# Side-chain swaps in an antibody Fv modelled against acylphosphatase

The target is an acylphosphatase from unclassified Chloroflexota.

Target sequence: MPELAYLTATVHGHVKGVYYRAFTSRLAKSLGLRGYVRNLREMNAVQIHAEGPKEKLEELVSQLEVGPPESVVEQIDIDWSAFTGQFSNFEVRS

Starting Fv, numbered sequentially along each chain: VH: QVQLVQSGAEVKKPGASVKVSCKASGYTDPLAPVNWMRQAPGQGLEWMGWIFLFFDQKTYADKFQGRVTFTLDTSISTAYMELSRLRSDDTAVYYCARDVYIDGYIPRVPVIWGQGTLVTVSS VL: DVVMTQSPLSLPVTLGQPASISCRSSQSLVISSINPYLHWYLQKPGQSPQLLIYLVSNRFSGVPDRFSGSGSGTDFTLKISRVEAEDVGVYYCMQVRGKFSTFGQGTKLEIK

All structures and effects on binding described here are computed, not measured.

1. Swapping Y to N at heavy-chain position 105 in the starting design, the first baseline, leaves predicted binding about where it was. In CDR-H3, the tyrosine lies against target E58 and E59, whereas the shorter asparagine only grazes target E55 and E58. The ring's contact with this acidic helix appears to contribute little. The baseline keeps Y105.

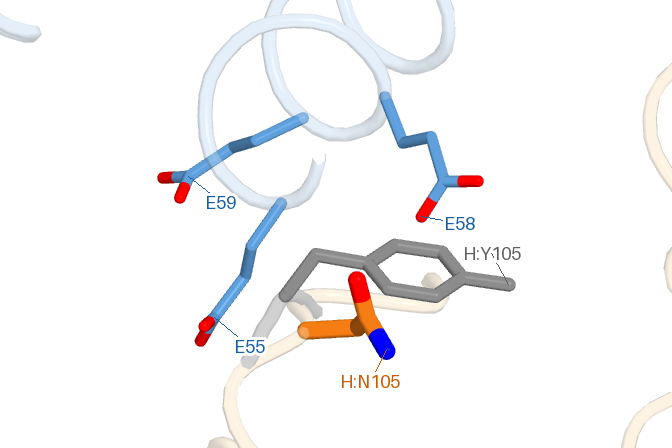
Heavy-chain Y to N at position 105, with the old side chain in gray, the new one in orange, and target E55, E58 and E59 in blue. Here and below, any dashes link polar atoms that lie close in one sampled model; the text follows the consensus of the predictions, so the two can differ.

2. With F to K at heavy-chain position 52, the Fv is predicted to bind far worse. The CDR-H2 phenylalanine rests against target Q63, but the lysine variant cannot be placed reliably on the target, so its contacts are unknown. One possible cause is the cost of partly burying a charge beside a neutral partner. The swap is dropped.

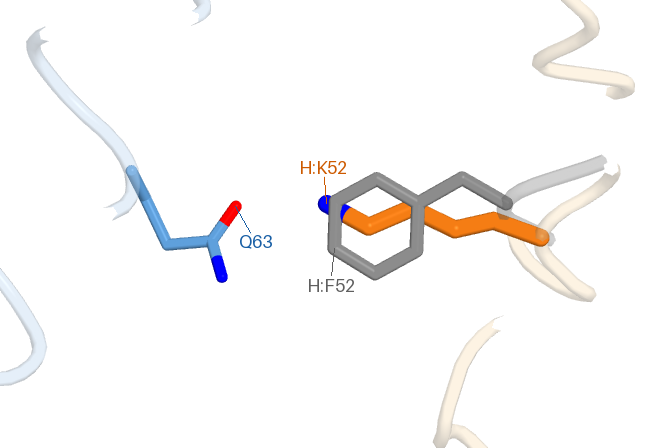
Heavy-chain F to K at position 52, overlaid on the baseline's pose, with target Q63.

3. For the modelled complex, G to T at light-chain position 98 is a roughly affinity-neutral change. This CDR-L3 glycine sits at the fringe of target E65 and V66. Threonine keeps those faint contacts and brushes target V73, while light-chain K99 settles against target V66. There seems to be room for a small side chain but little reward, and G98 stays.

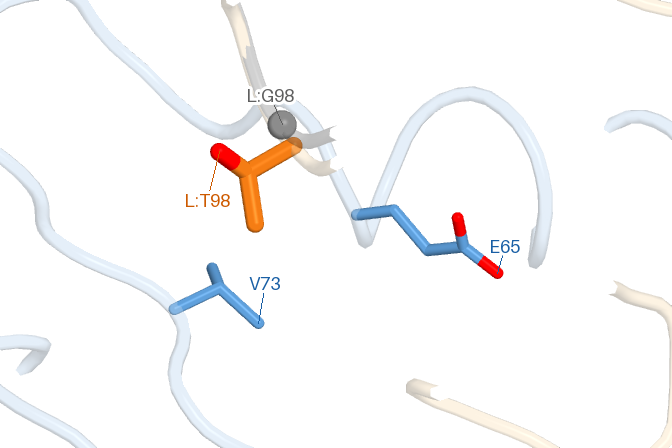
Light-chain G to T at position 98, with target E65 and V73.

4. Relative to the baseline, R to H at heavy-chain position 108 seems to leave predicted complex formation unaffected. The CDR-H3 arginine leans on target V66. Histidine instead lies against target S62 and hydrogen-bonds to its backbone, so one contact with the helix may compensate for another. R108 is retained.

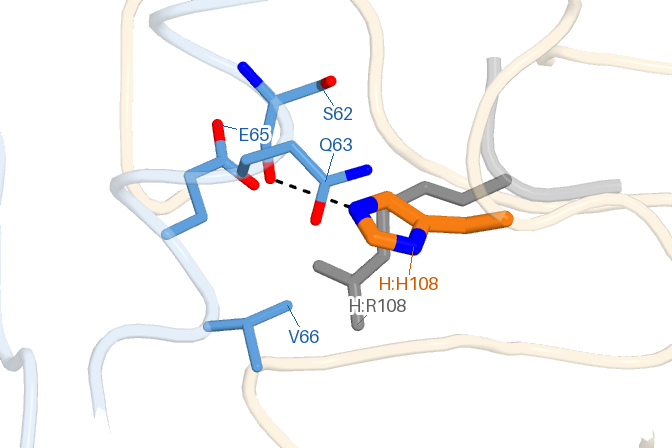
Heavy-chain R to H at position 108, with target S62, Q63, E65 and V66.

5. Predicted affinity following I to R at heavy-chain position 106 turns out higher. The CDR-H3 isoleucine meets target E59 through a backbone hydrogen bond, whereas arginine forms a salt bridge with it. A positive side chain plausibly suits this glutamate-rich surface better than a hydrocarbon does. Heavy-chain R108 also gains contact with target S62, and light-chain S32 with target I76. This variant becomes the baseline.

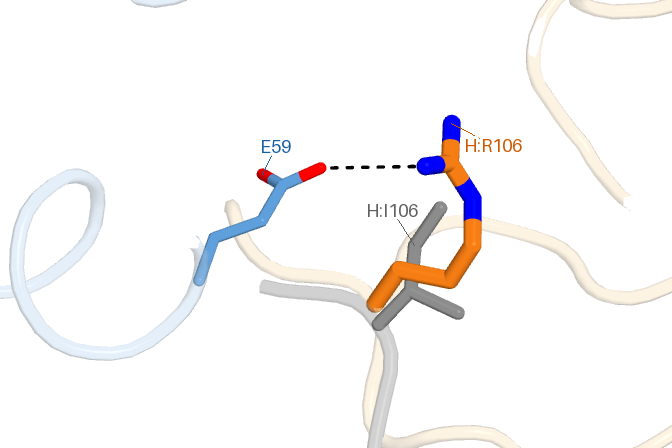
Heavy-chain I to R at position 106, with target E59.

6. Within the heavy chain, F to Q at position 52 increases predicted affinity. In the current baseline, the phenylalanine only skims target Q63, while glutamine hydrogen-bonds to it. Nearby, heavy-chain F54 leaves target F23 and L27 for contact with S30 and a backbone hydrogen bond to R26. Heavy-chain L31 reaches target L27, and heavy-chain F55 loses target A22. Read alongside step 2, this suggests that the site prefers a neutral amide, able to donate and accept hydrogen bonds, to a positive charge. Q52 is carried forward.

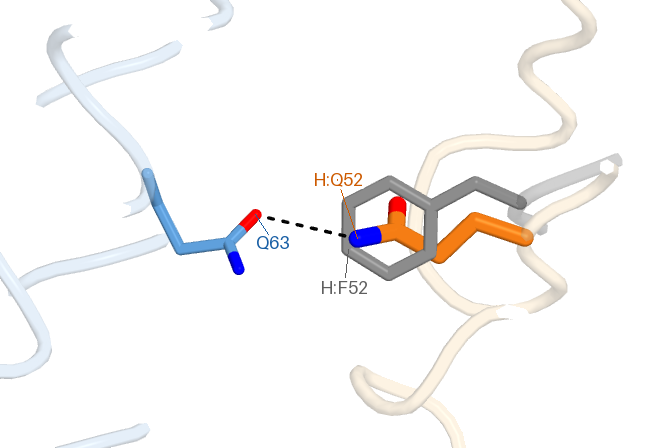
Heavy-chain F to Q at position 52, with target Q63.

7. Placing Y to F at heavy-chain position 105 in the baseline leaves computed binding much as it was. The tyrosine now lies against target E55, and phenylalanine lies against target E58 instead. The hydroxyl therefore appears dispensable, in keeping with the tolerance seen in step 1. Y105 stays.

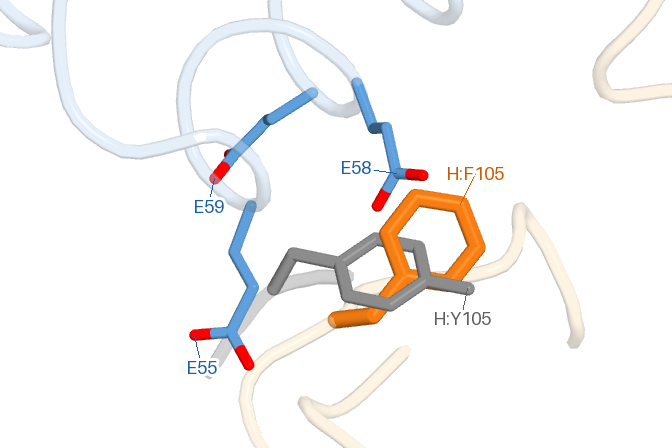
Heavy-chain Y to F at position 105, with target E55, E58 and E59.

8. As for G to F at light-chain position 98, the Fv ends up with far worse predicted binding. Where glycine only approaches target E65 and V66, the ring presses against the target strand at V73 and E74. Light-chain I31 loses contact with target Q75. Light-chain K99 loses its hydrogen bond to the backbone of target V66, and trades close packing with target P69 for a bond to that residue's backbone. The added bulk probably displaces neighbours that matter more than the ring's own contacts. The baseline is unchanged.

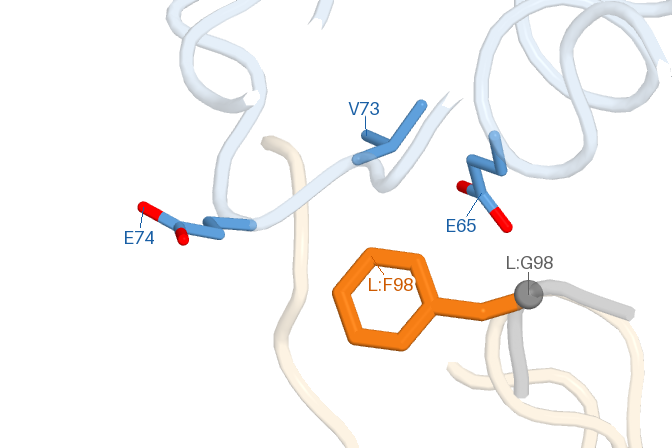
Light-chain G to F at position 98, with target E65, V73 and E74.

9. Combining Q to I at heavy-chain position 57, I to V at light-chain position 31 and G to W at light-chain position 98 is predicted to be a strongly affinity-reducing change. In the baseline, Q57 of CDR-H2 hydrogen-bonds to the backbone of target G67 and rests on P69. I31 of CDR-L1 fits against target E65, Q75 and I76, pairing backbone to backbone with I76. The variant yields no trustworthy arrangement for comparison. Step 8 makes the bulky tryptophan a suspect, but the three effects cannot be separated. None of the swaps is kept.

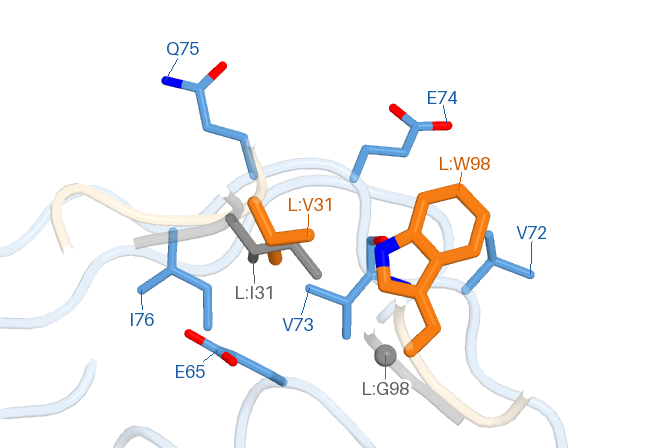
Light-chain I to V at position 31 and G to W at position 98, with target E65 and V72 through I76.

10. Relative to the baseline, P to F at heavy-chain position 33, L to E at heavy-chain position 53 and P to I at light-chain position 36 together are predicted to favor complex formation. None of the old residues touches the target consistently. Among the new ones, only F33 in CDR-H1 does, laying its ring against target Q63 and V66. Light-chain I34 gains target W80, while light-chain S32 loses target I78. Heavy-chain R108 moves onto target V66, giving up S62 and a salt bridge with E65. Added nonpolar contact is a plausible explanation, although the other two swaps could act through loop shape. All three enter the baseline.

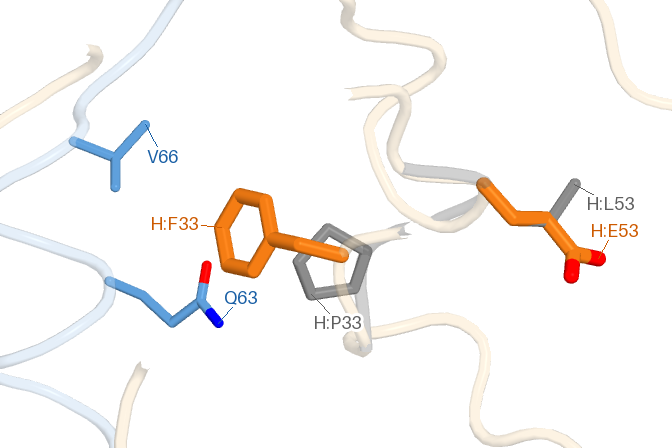
Heavy-chain P to F at position 33 and L to E at position 53, with target Q63 and V66.

11. Following three light-chain swaps, I to H at position 31, I to N at position 34 and G to K at position 98, computed affinity turns out far lower. H31 loses the isoleucine's hold on the target strand and only brushes target E65. I34 nestles among target E58, V61, I78 and W80, whereas N34 finds no lasting contact. K98 skims target E65, V73 and E74, and light-chain K99 loses its hydrogen bonding to target S71. A new bond from light-chain Y37 to target E65 does not compensate. Losing the CDR-L1 hydrophobic contacts is a likely cause, though no swap is isolated. The set is discarded.

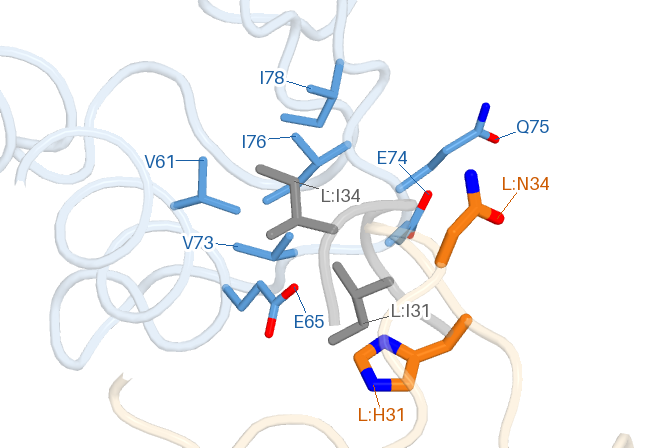
Light-chain I to H at position 31 and I to N at position 34, with target V61, E65, V73 through I76, and I78.

12. Within the Fv, L to N at heavy-chain position 31, R to Y at heavy-chain position 108 and K to Y at light-chain position 99 together sharply decrease predicted affinity. In the baseline, L31 meets target L27, and R108 meets target V66. K99 lies along target P69 and hydrogen-bonds to the backbones of target V66, P68 and S71, as well as the S71 side chain. Tyrosine could hardly reproduce the way an ammonium group gathers these oxygens. The variant's placement is too uncertain to confirm that explanation, however, and any of the swaps may contribute. The baseline stands.

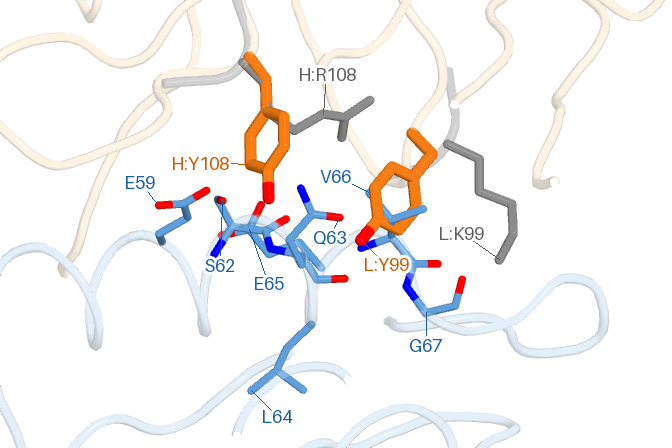
Light-chain K to Y at position 99 and heavy-chain R to Y at position 108, overlaid on the baseline's pose, with target E59 and S62 through G67.

13. Introducing I to G at light-chain position 31 shifts predicted binding unfavorably. Glycine keeps only glancing contact with target E65 and I76, and the backbone pairing with I76 disappears. Light-chain I34 loses target E58 and V61, and heavy-chain R108 loses target V66, although light-chain Y37 gains a hydrogen bond to target E65. The branched isoleucine probably both covers the target surface and steadies its own loop. I31 is retained.

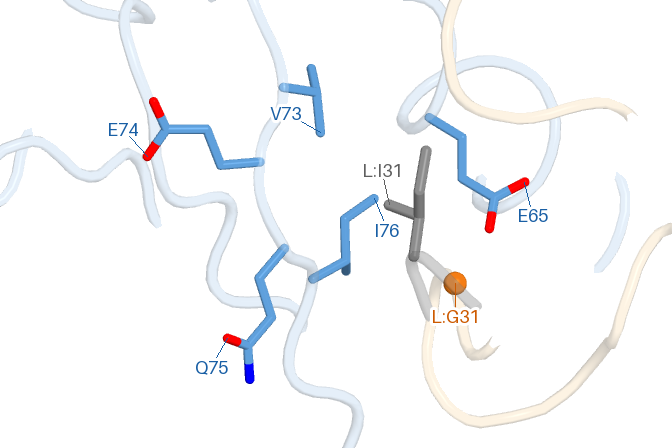
Light-chain I to G at position 31, with target E65 and V73 through I76.

14. As for R to K at heavy-chain position 106, the Fv is expected to bind about as well as before. Arginine forms a salt bridge with target E59, whereas lysine has no persistent partner, and light-chain S32 slips from target I76. These losses do not explain the even result. Positive charge near the acidic helix may matter more than a particular bridge. R106 stays.

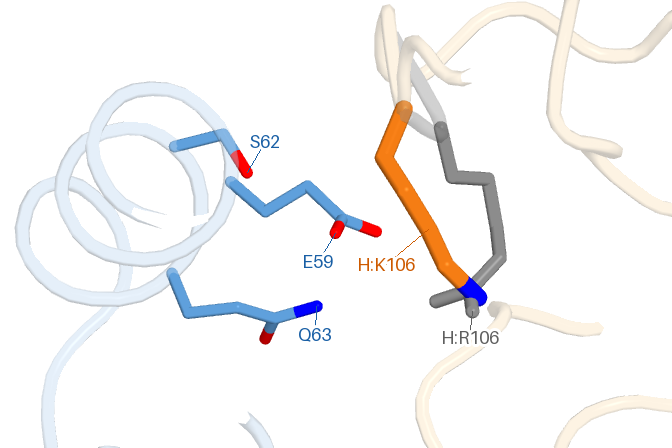
Heavy-chain R to K at position 106, with target E59, S62 and Q63.

15. For the modelled complex, W to V at heavy-chain position 50, Q to Y at heavy-chain position 57 and S to I at light-chain position 33 make a strongly affinity-reducing combination. W50 in CDR-H2 covers target V66, which the smaller valine fails to reach. Y57 lies against target V66 and P69 but lacks glutamine's bond to the G67 backbone. Light-chain I33 loses serine's faint contact with target I76 and I78. Elsewhere, heavy-chain F33 leaves target V66 and light-chain S32 leaves target I76, while light-chain Y37 gains target S62. A poorer fit around target V66 and G67 may be responsible, but the blame cannot be assigned to one swap. All three are dropped.

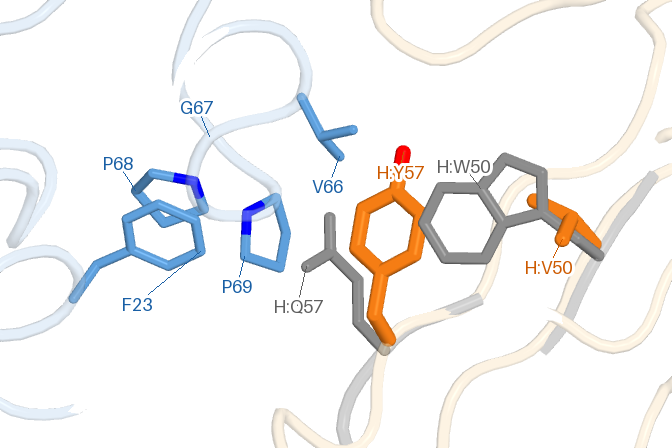
Heavy-chain Q to Y at position 57 and W to V at position 50, with target F23 and V66 through P69.

16. Relative to the baseline, Y to R at heavy-chain position 105 seems to leave computed complex formation unaffected. The ring's contact with target E55 gives way to a light touch on E58, without a salt bridge. Light-chain Y37 gains a hydrogen bond to target S62, and heavy-chain R108 loses target V66. Apparently, not every added positive charge near this helix helps. Y105 is kept.

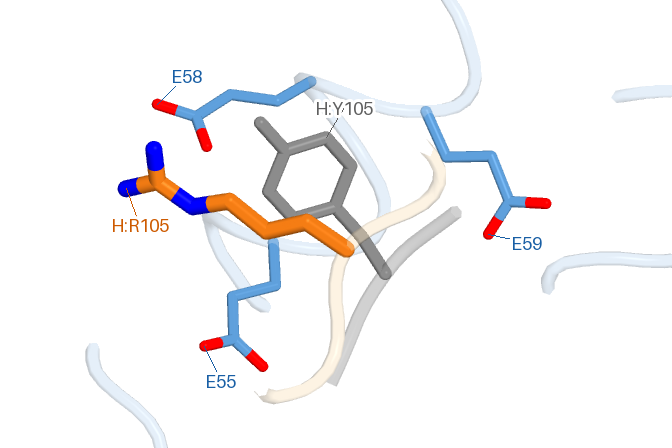
Heavy-chain Y to R at position 105, with target E55, E58 and E59.

17. Predicted affinity following R to K at heavy-chain position 108 turns out essentially unchanged. Lysine gives up arginine's contact with target V66, lies against target S62, hydrogen-bonds to its backbone and forms a salt bridge with target E65. Light-chain Y37 also bonds to target E65, but heavy-chain F33 loses target V66 and light-chain S32 loses target I76. The polar gains may simply offset the lost packing. R108 remains.

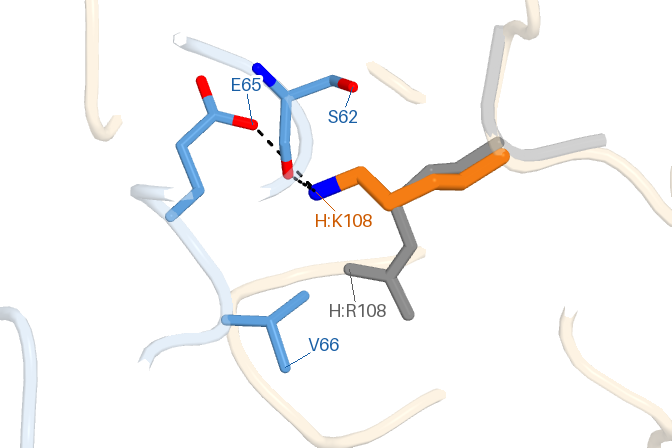
Heavy-chain R to K at position 108, with target S62, E65 and V66.

The best design of the series is the baseline set in step 10, which is predicted to bind far better than the starting Fv. It carries heavy-chain F33, Q52, E53 and R106, together with light-chain I36.

Its sequence is: VH: QVQLVQSGAEVKKPGASVKVSCKASGYTDPLAFVNWMRQAPGQGLEWMGWIQEFFDQKTYADKFQGRVTFTLDTSISTAYMELSRLRSDDTAVYYCARDVYIDGYRPRVPVIWGQGTLVTVSS VL: DVVMTQSPLSLPVTLGQPASISCRSSQSLVISSINIYLHWYLQKPGQSPQLLIYLVSNRFSGVPDRFSGSGSGTDFTLKISRVEAEDVGVYYCMQVRGKFSTFGQGTKLEIK

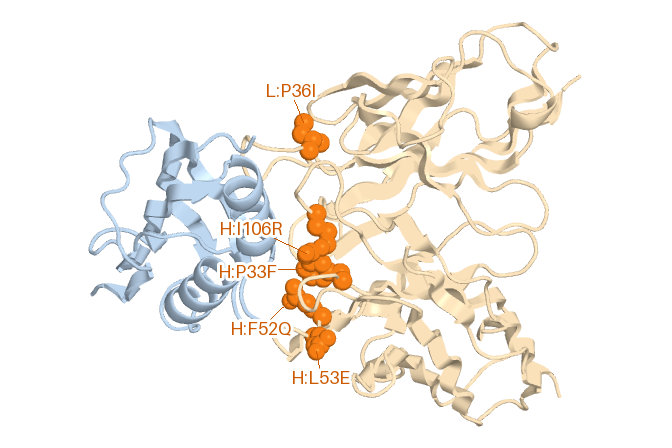
The whole final complex, with the target in pale blue, the Fv in pale orange and the side chains that differ from the start as orange spheres.

On the heavy chain, the predictions favor a neutral amide at position 52, facing target Q63, and a positive side chain at 106, near target E59. Single swaps support both. Combined swaps suggest, less firmly, aromatic rings at 33 and 50 around target V66 and a hydrogen-bonding glutamine at 57. Heavy-chain L31, F54 and F55 cover the target helix from F23 to S30, though none is tested alone. Heavy-chain positions 105 and 108 tolerate every single swap tried.

On the light chain, the predictions favor isoleucine at position 31, against the target strand at Q75 and I76. On the weaker evidence of combined swaps, they also favor a hydrophobic residue at 34, near target V61, I78 and W80, and lysine at 99, bonding to the target backbone at V66, P68 and S71. They argue against lysine at heavy-chain position 52, glycine at light-chain position 31 and a bulky ring at light-chain position 98, where glycine or threonine fits.